Predicted effects of sequence changes in a minibinder against an FeS cluster biogenesis domain-containing protein

The target is an FeS cluster biogenesis domain-containing protein from Enterococcus.

Target sequence: MELVISEEAKDYIEKKVPSYQKVVLDFEDGDSPFKINASSCGLDVGFRLVLLQDADESKLDFSNYQSTVNTSMGEVYLKESSKLYLDDNTRLVFDPKYMRLQLKGDNSGTIANSVEIYEA

Starting binder sequence: SMLNTPEDVERFRKLQEMAALLPEEYRKKVAEHYARNVPKGMTLNAYEGFVRRAMKLADEQSRRKVERVRNQ

Predicted complex (target, then binder):
Amino acid sequence: MELVISEEAKDYIEKKVPSYQKVVLDFEDGDSPFKINASSCGLDVGFRLVLLQDADESKLDFSNYQSTVNTSMGEVYLKESSKLYLDDNTRLVFDPKYMRLQLKGDNSGTIANSVEIYEA
Amino acid sequence: SMLNTPEDVERFRKLQEMAALLPEEYRKKVAEHYARNVPKGMTLNAYEGFVRRAMKLADEQSRRKVERVRNQ
């Protein structure tokens, strides 16, 4: 599968988080190593973007994040349970109307209406 | 609309038969995905893509389980 991060999405992300070591396209399935206290919207599947400041893998269980995809932001780690919901051609784009990231697939259309950014 | 032609109806019926052969975990995920996305205008091509991906992942999961047992 391919993940394309649009130039606008990258600019938006890096304006909020100027420096990071690893990028995770995380998926809320009830089993997360990241300590993020956030409510997911009940209308969307729970994708979120986690930017890791300290990439010490010994402190985090990455067993569910074995797949990576190369993007304009470097390697992005994918959660295995989320693969069912991702298209072969998936895009992370910026919606200036609502000032939010969206995840879209060429076949699925809008996969997630809102992808929130977290630092961990 | 997802079902515009008799050909679309037959395609959908075949996809539902394929989905019915999935392991229970994946059958539940396909049903939930359908229910969530039909009101949002999911196309037949999108439904087919999801069913076929579920089949691929279910098959890969089954092969990995067999391979682990053989290697123990």

Every structure and every binding outcome below is computed, by scoring interfaces that a model generated, and none has been measured.

1. Binding to the target is what is examined for the H33L/R36K/N45S variant, and the result is a large predicted loss relative to the starting design. H33 and R36 sit on the binder's helix 2, where H33 lightly touches the target's Y85 and R36 lies near its L43, D44 and V45. N45, on helix 3, forms a hydrogen bond from its backbone to the target's N107. With all three changes the model no longer settles on a trustworthy placement, so there are no new contacts to compare. The loss cannot be divided among the three, and the starting design is retained.

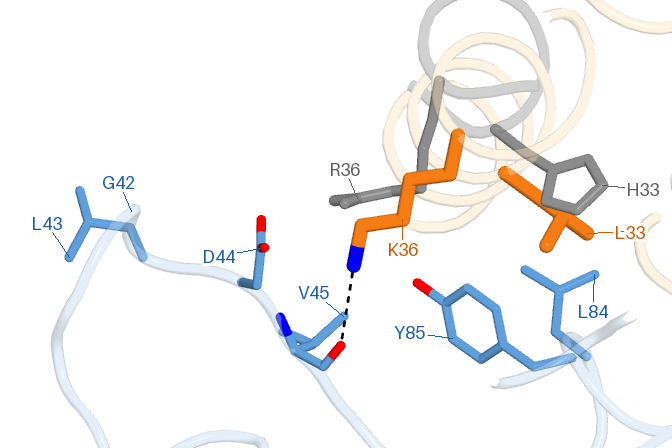
Close-up of H33L and R36K near the target's L43, D44, V45, L84 and Y85, with the old side chains in gray, the new ones in orange and the target's residues in blue. Here and below, any dashes link polar atoms that lie close in one sampled model; the text follows the consensus of the predictions, so the two can differ.

2. The A46G variant of this binder is predicted to be a stronger binder than the starting design. A46, on helix 3, lightly touches the target's N107 and S108; G46 keeps only the touch on N107. The gains lie elsewhere. The side chain of the binder's N37 now hydrogen-bonds to the backbone of the target's S108 and T110, and K40 pairs with T110 backbone to backbone, while L57 gives up its contact with the target's K83. Glycine has no side chain beyond a hydrogen, so the smaller residue may leave room for this closer fit. The best design so far now carries A46G.

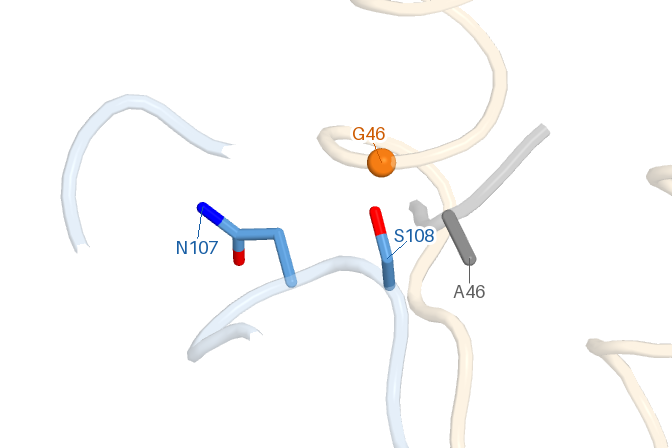
Close-up of A46G beside the target's N107 and S108.

3. The binder bearing R53I is predicted to stick to the target far worse than the best design so far. R53, on helix 3, hydrogen-bonds through its side chain to the backbone of the target's K83 and L84, and also lies against L84. Isoleucine could still offer a greasy surface, but its side chain cannot hydrogen-bond, which probably matters here. No dependable pose is found for the variant, and R53 stays.

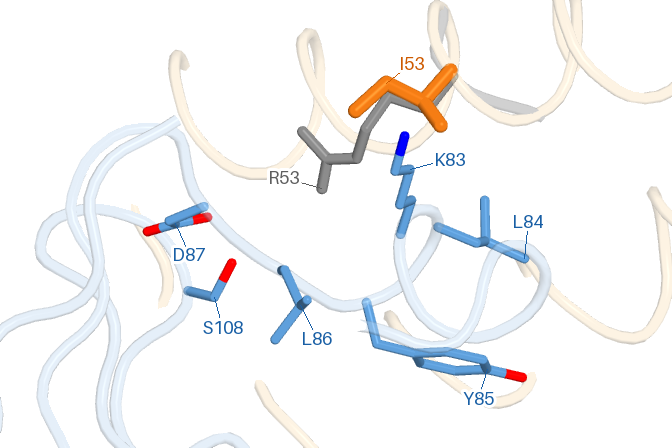
Close-up of R53I, laid onto the earlier design's pose, near the target's K83, L84, Y85, L86, D87 and S108.

4. Binding to the target is what is examined for the N45E variant, and the result is predicted parity with the best design so far. After A46G, N45 has only a light touch on the target's N107, and E45 has the same. Swapping one polar side chain for a charged one appears to matter little at so slight a contact. The change is not carried forward.

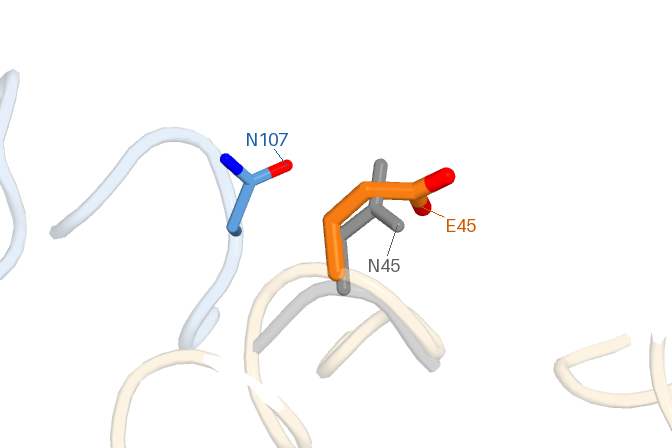
Close-up of N45E beside the target's N107.

5. The K40Q/N45E/S62A variant of this binder is predicted to be a stronger binder than the best design so far. Position 40 lies in the loop between helices 2 and 3. Q40 keeps the backbone pairing with the target's T110 and the packing against it, and adds a side-chain hydrogen bond to N113. E45 touches N107 as lightly as N45 did, and position 62, on helix 3, has no steady contact with either residue. N45E alone made no difference, so the new bond at Q40 is a plausible source of the gain, though K40Q and S62A are not separated. All three changes join A46G in the best design so far.

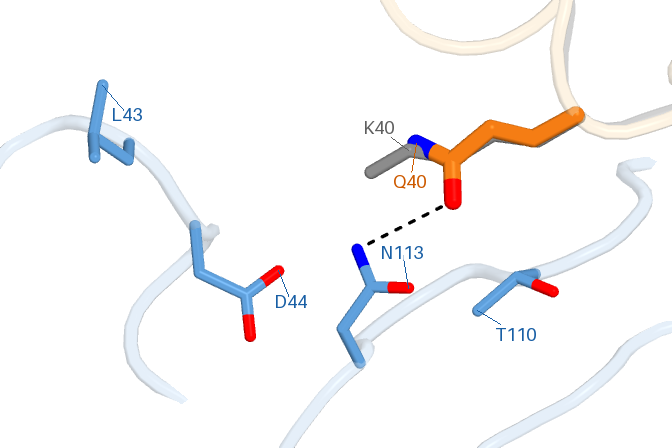
Close-up of K40Q near the target's L43, D44, T110 and N113.

6. The binder bearing G49E is predicted to stick to the target worse than the best design so far. G49, on helix 3, has no steady contact with the target. E49 gains a hydrogen bond to the target's N107, but it also brings a negative charge close to the negative D87. That repulsion probably outweighs the new bond. G49 is kept.

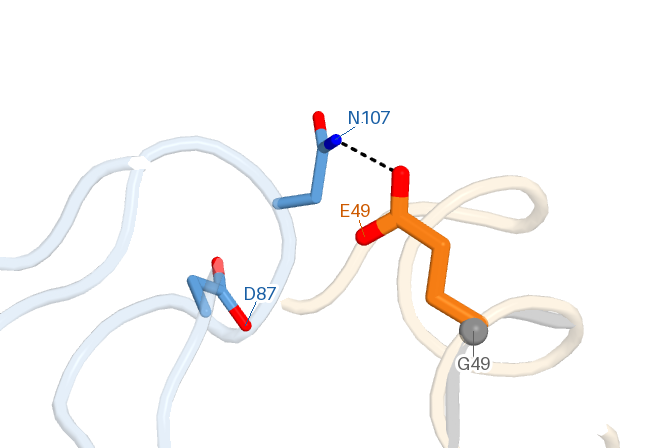
Close-up of G49E near the target's D87 and N107.

7. Binding to the target is what is examined for the R53H variant, and the result is a large predicted loss relative to the best design so far. R53 here hydrogen-bonds to the backbone of the target's L84 and packs against the same residue. Histidine can also hydrogen-bond, but it is shorter than arginine and probably cannot fill both roles. Again the model gives no placement worth trusting, and R53 stays.

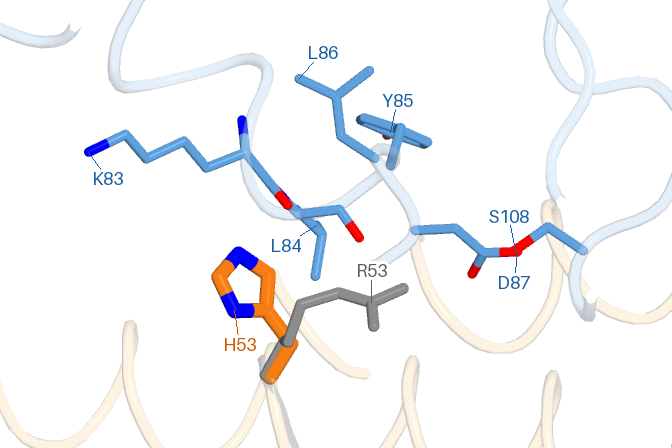
Close-up of R53H, laid onto the earlier design's pose, near the target's K83, L84, Y85, L86, D87 and S108.

8. The L57E variant of this binder is predicted to be no different from the best design so far in binding. L57, on helix 3, rests against the target's L84, while E57 makes no steady contact with the target at all. That leucine contact therefore seems to contribute little. L57 remains for now.

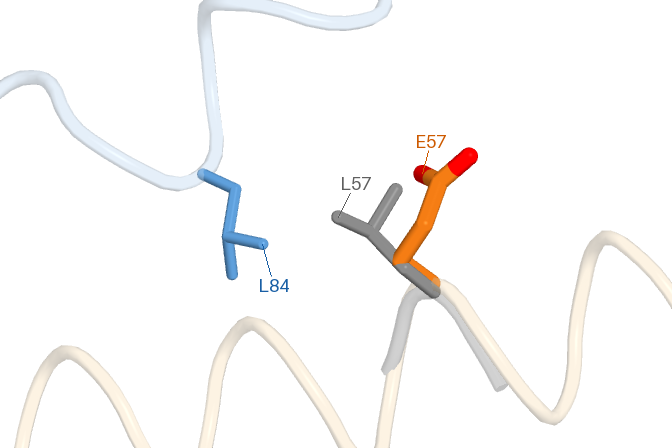
Close-up of L57E beside the target's L84.

9. The binder bearing L57F is predicted to stick to the target better than the best design so far. Where L57 meets only the target's L84, F57 lies against E80, S81, K83 and L84. The larger aromatic ring probably covers more of this helix than leucine can. L57F is carried forward, together with K40Q, N45E, A46G and S62A.

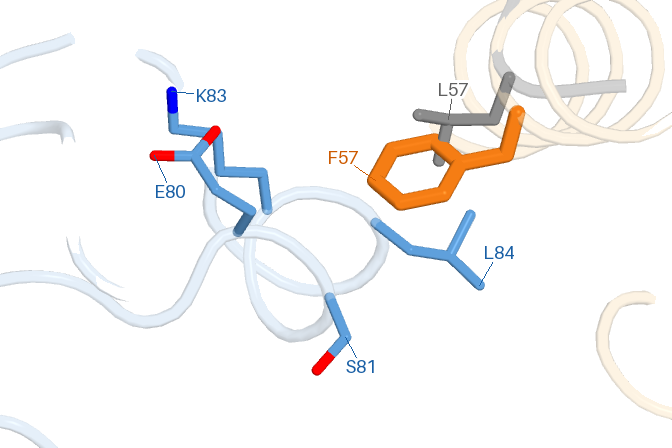
Close-up of L57F against the target's E80, S81, K83 and L84.

10. Binding to the target is what is examined for the M42Q variant, and the result is a large predicted loss relative to the best design so far. M42 sits in the loop and packs against the target's S108. Q42 does the same, and the binder's R36 even gains a contact with the target's V45. The listed contacts therefore do not explain so large a drop; glutamine's greater polarity may suit the spot poorly. M42 is retained.

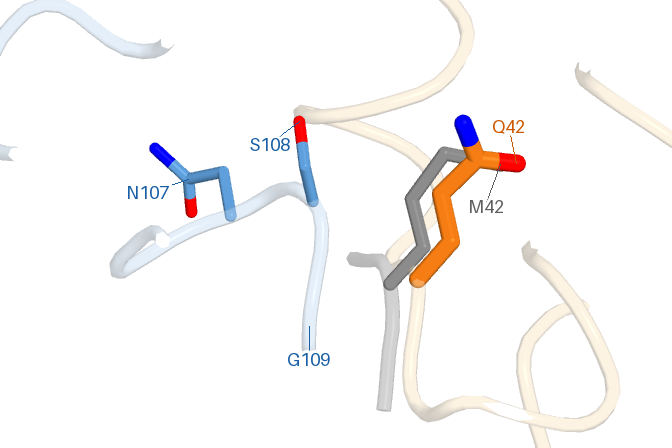
Close-up of M42Q near the target's N107, S108 and G109.

11. The H33S/F50L/F57Y variant of this binder is predicted to be a weaker binder than the best design so far. S33 packs against the target's Y85, which H33 only brushed along with S108. On helix 3, L50 keeps the contact F50 had with L84 but loses the one with Y85, and Y57 keeps K83 and L84 but loses E80 and S81. Side-chain hydrogen bonds from R36 to the backbone of L43, and from N37 to that of T110, also disappear, although K29, E45 and R53 gain contacts. Reduced aromatic coverage may contribute, but the three changes cannot be told apart, and none is kept.

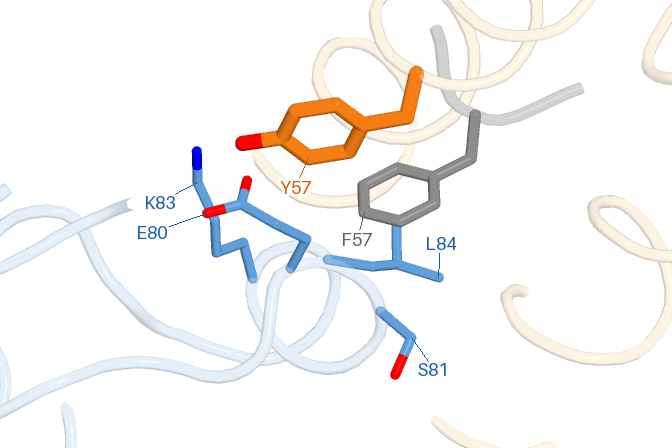
Close-up of F57Y near the target's E80, S81, K83 and L84.

12. The binder bearing Y26H/N37D/R53K is predicted to stick to the target far worse than the best design so far. Y26, on helix 2, barely reaches the target's L84. N37 and R53 do more, their side chains hydrogen-bonding to the target's backbone, at S108 and T110 for N37 and at K83 and L84 for R53. Aspartate and lysine each alter one of these bonding groups, which may be costly, but no reliable pose emerges and the blame cannot be assigned. All three original residues stay.

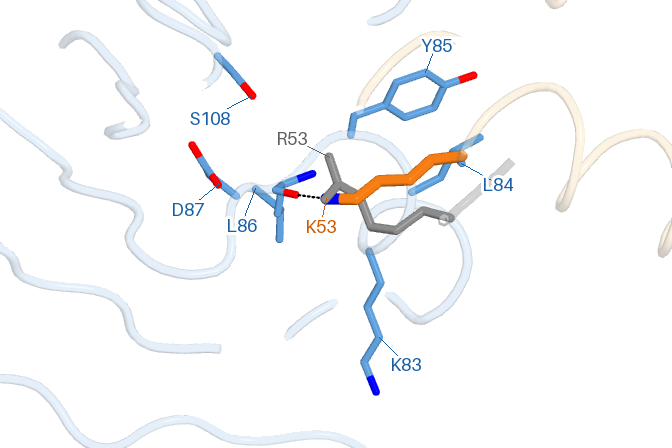
Close-up of R53K near the target's K83, L84, Y85, L86, D87 and S108.

13. Binding to the target is what is examined for the K29H/N37S/F50W variant, and the result is a large predicted loss relative to the best design so far. K29, on helix 2, only grazes the target's L84 and Y85, whereas F50 packs against both and N37 holds the backbone of S108 and T110. Serine is shorter than asparagine and tryptophan bulkier than phenylalanine, so either could disturb the fit. The model offers no pose to settle the matter, and the variant is set aside.

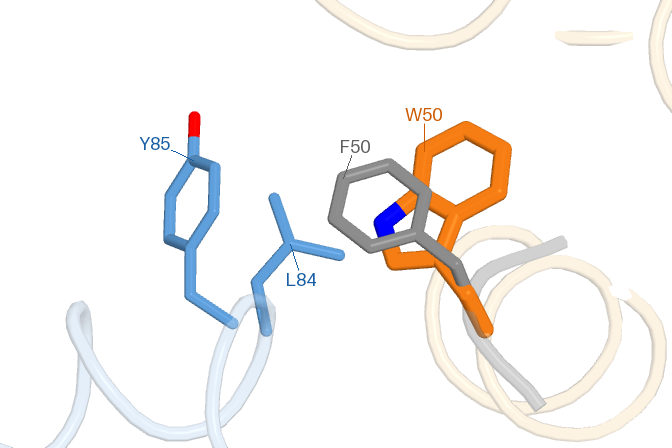
Close-up of F50W, laid onto the earlier design's pose, near the target's L84 and Y85.

14. The R36Q variant of this binder is predicted to be a weaker binder than the best design so far. R36 hydrogen-bonds through its side chain to the backbone of the target's L43. Q36 makes only a light touch on I111, and the bond from the binder's Q40 to the target's N113 is lost too. Glutamine is shorter and uncharged, which probably leaves it a poor substitute. R36 is kept.

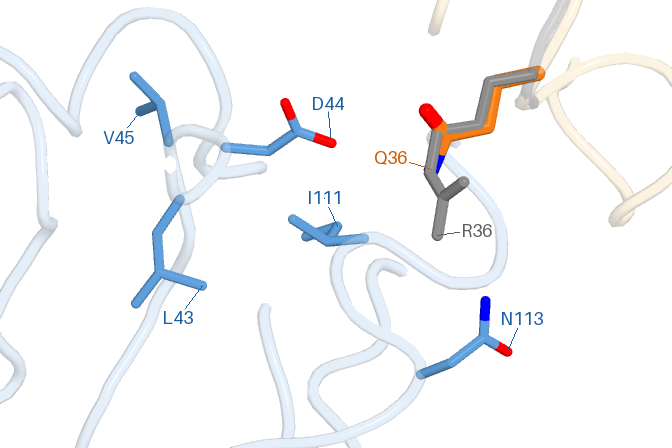
Close-up of R36Q near the target's L43, D44, V45, I111 and N113.

15. The binder bearing F50Y is predicted to stick to the target worse than the best design so far. Y50 packs against the target's L84 and Y85 just as F50 does, and R36 gains a hydrogen bond to the backbone of I111. The contacts do not account for the loss; the extra polar hydroxyl may be unwelcome in this packed spot. F50 stays.

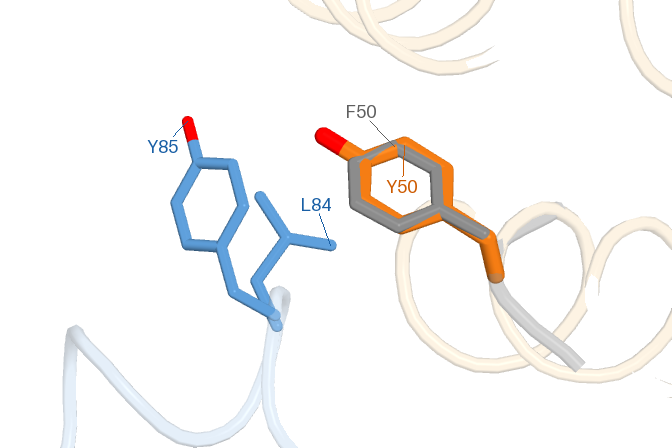
Close-up of F50Y against the target's L84 and Y85.

16. Binding to the target is what is examined for the H33L/N37L/G41P variant, and the result is a large predicted loss relative to the best design so far. N37 hydrogen-bonds to the backbone of the target's S108 and T110, which leucine's side chain cannot do. H33 only brushes Y85 and S108, and G41, in the loop, lightly touches N107 and G109; proline there would stiffen the backbone. No credible pose is found, so the three effects remain entangled, and the changes are dropped.

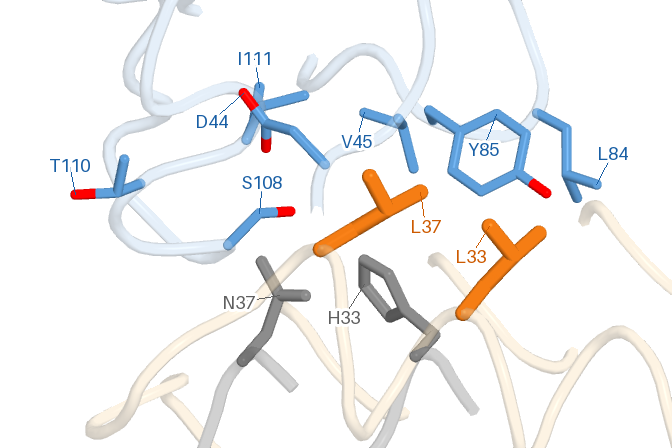
Close-up of H33L and N37L, laid onto the earlier design's pose, near the target's D44, V45, L84, Y85, S108, T110 and I111.

The overall best is therefore the design with K40Q, N45E, A46G, L57F and S62A, predicted to bind far better than the starting binder.

Final binder sequence: SMLNTPEDVERFRKLQEMAALLPEEYRKKVAEHYARNVPQGMTLEGYEGFVRRAMKFADEQARRKVERVRNQ

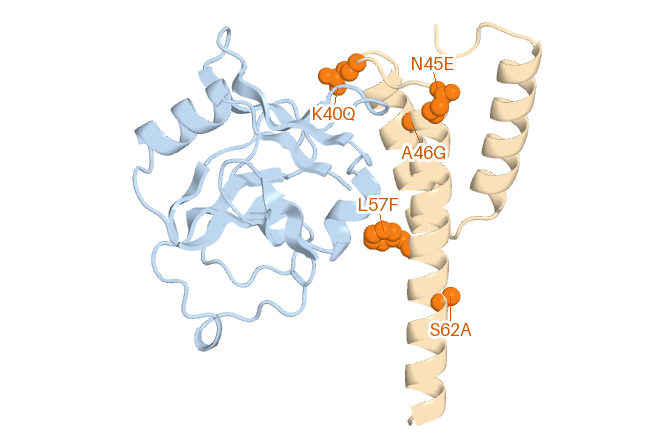
The whole final complex, with the target in pale blue, the binder in pale orange and the side chains that differ from the start as orange spheres.

The predictions favor a binder that packs aromatic rings on the target's helix around L84 and hydrogen-bonds to the exposed backbone of its loops. Position 50 favors phenylalanine, since tyrosine alone is predicted to weaken binding; leucine and tryptophan fared poorly only in company. Position 57 also favors phenylalanine, with leucine and glutamate level behind it. Position 53 favors arginine, which both bonds and packs; isoleucine and histidine each fail alone, and lysine failed alongside other changes. R36 is better kept than replaced by glutamine, and M42 likewise, though the reason at M42 is unclear. N37 appears to need its bonding side chain, but it was never changed alone. Q40 is a reasonable choice in the loop, its benefit not separated from that of S62A. Glycine suits position 46, and position 45 tolerates asparagine or glutamate. What to avoid is negative charge at position 49, near the target's D87, and, more tentatively, changes at H33 and G41, which were tried only in combinations that lost.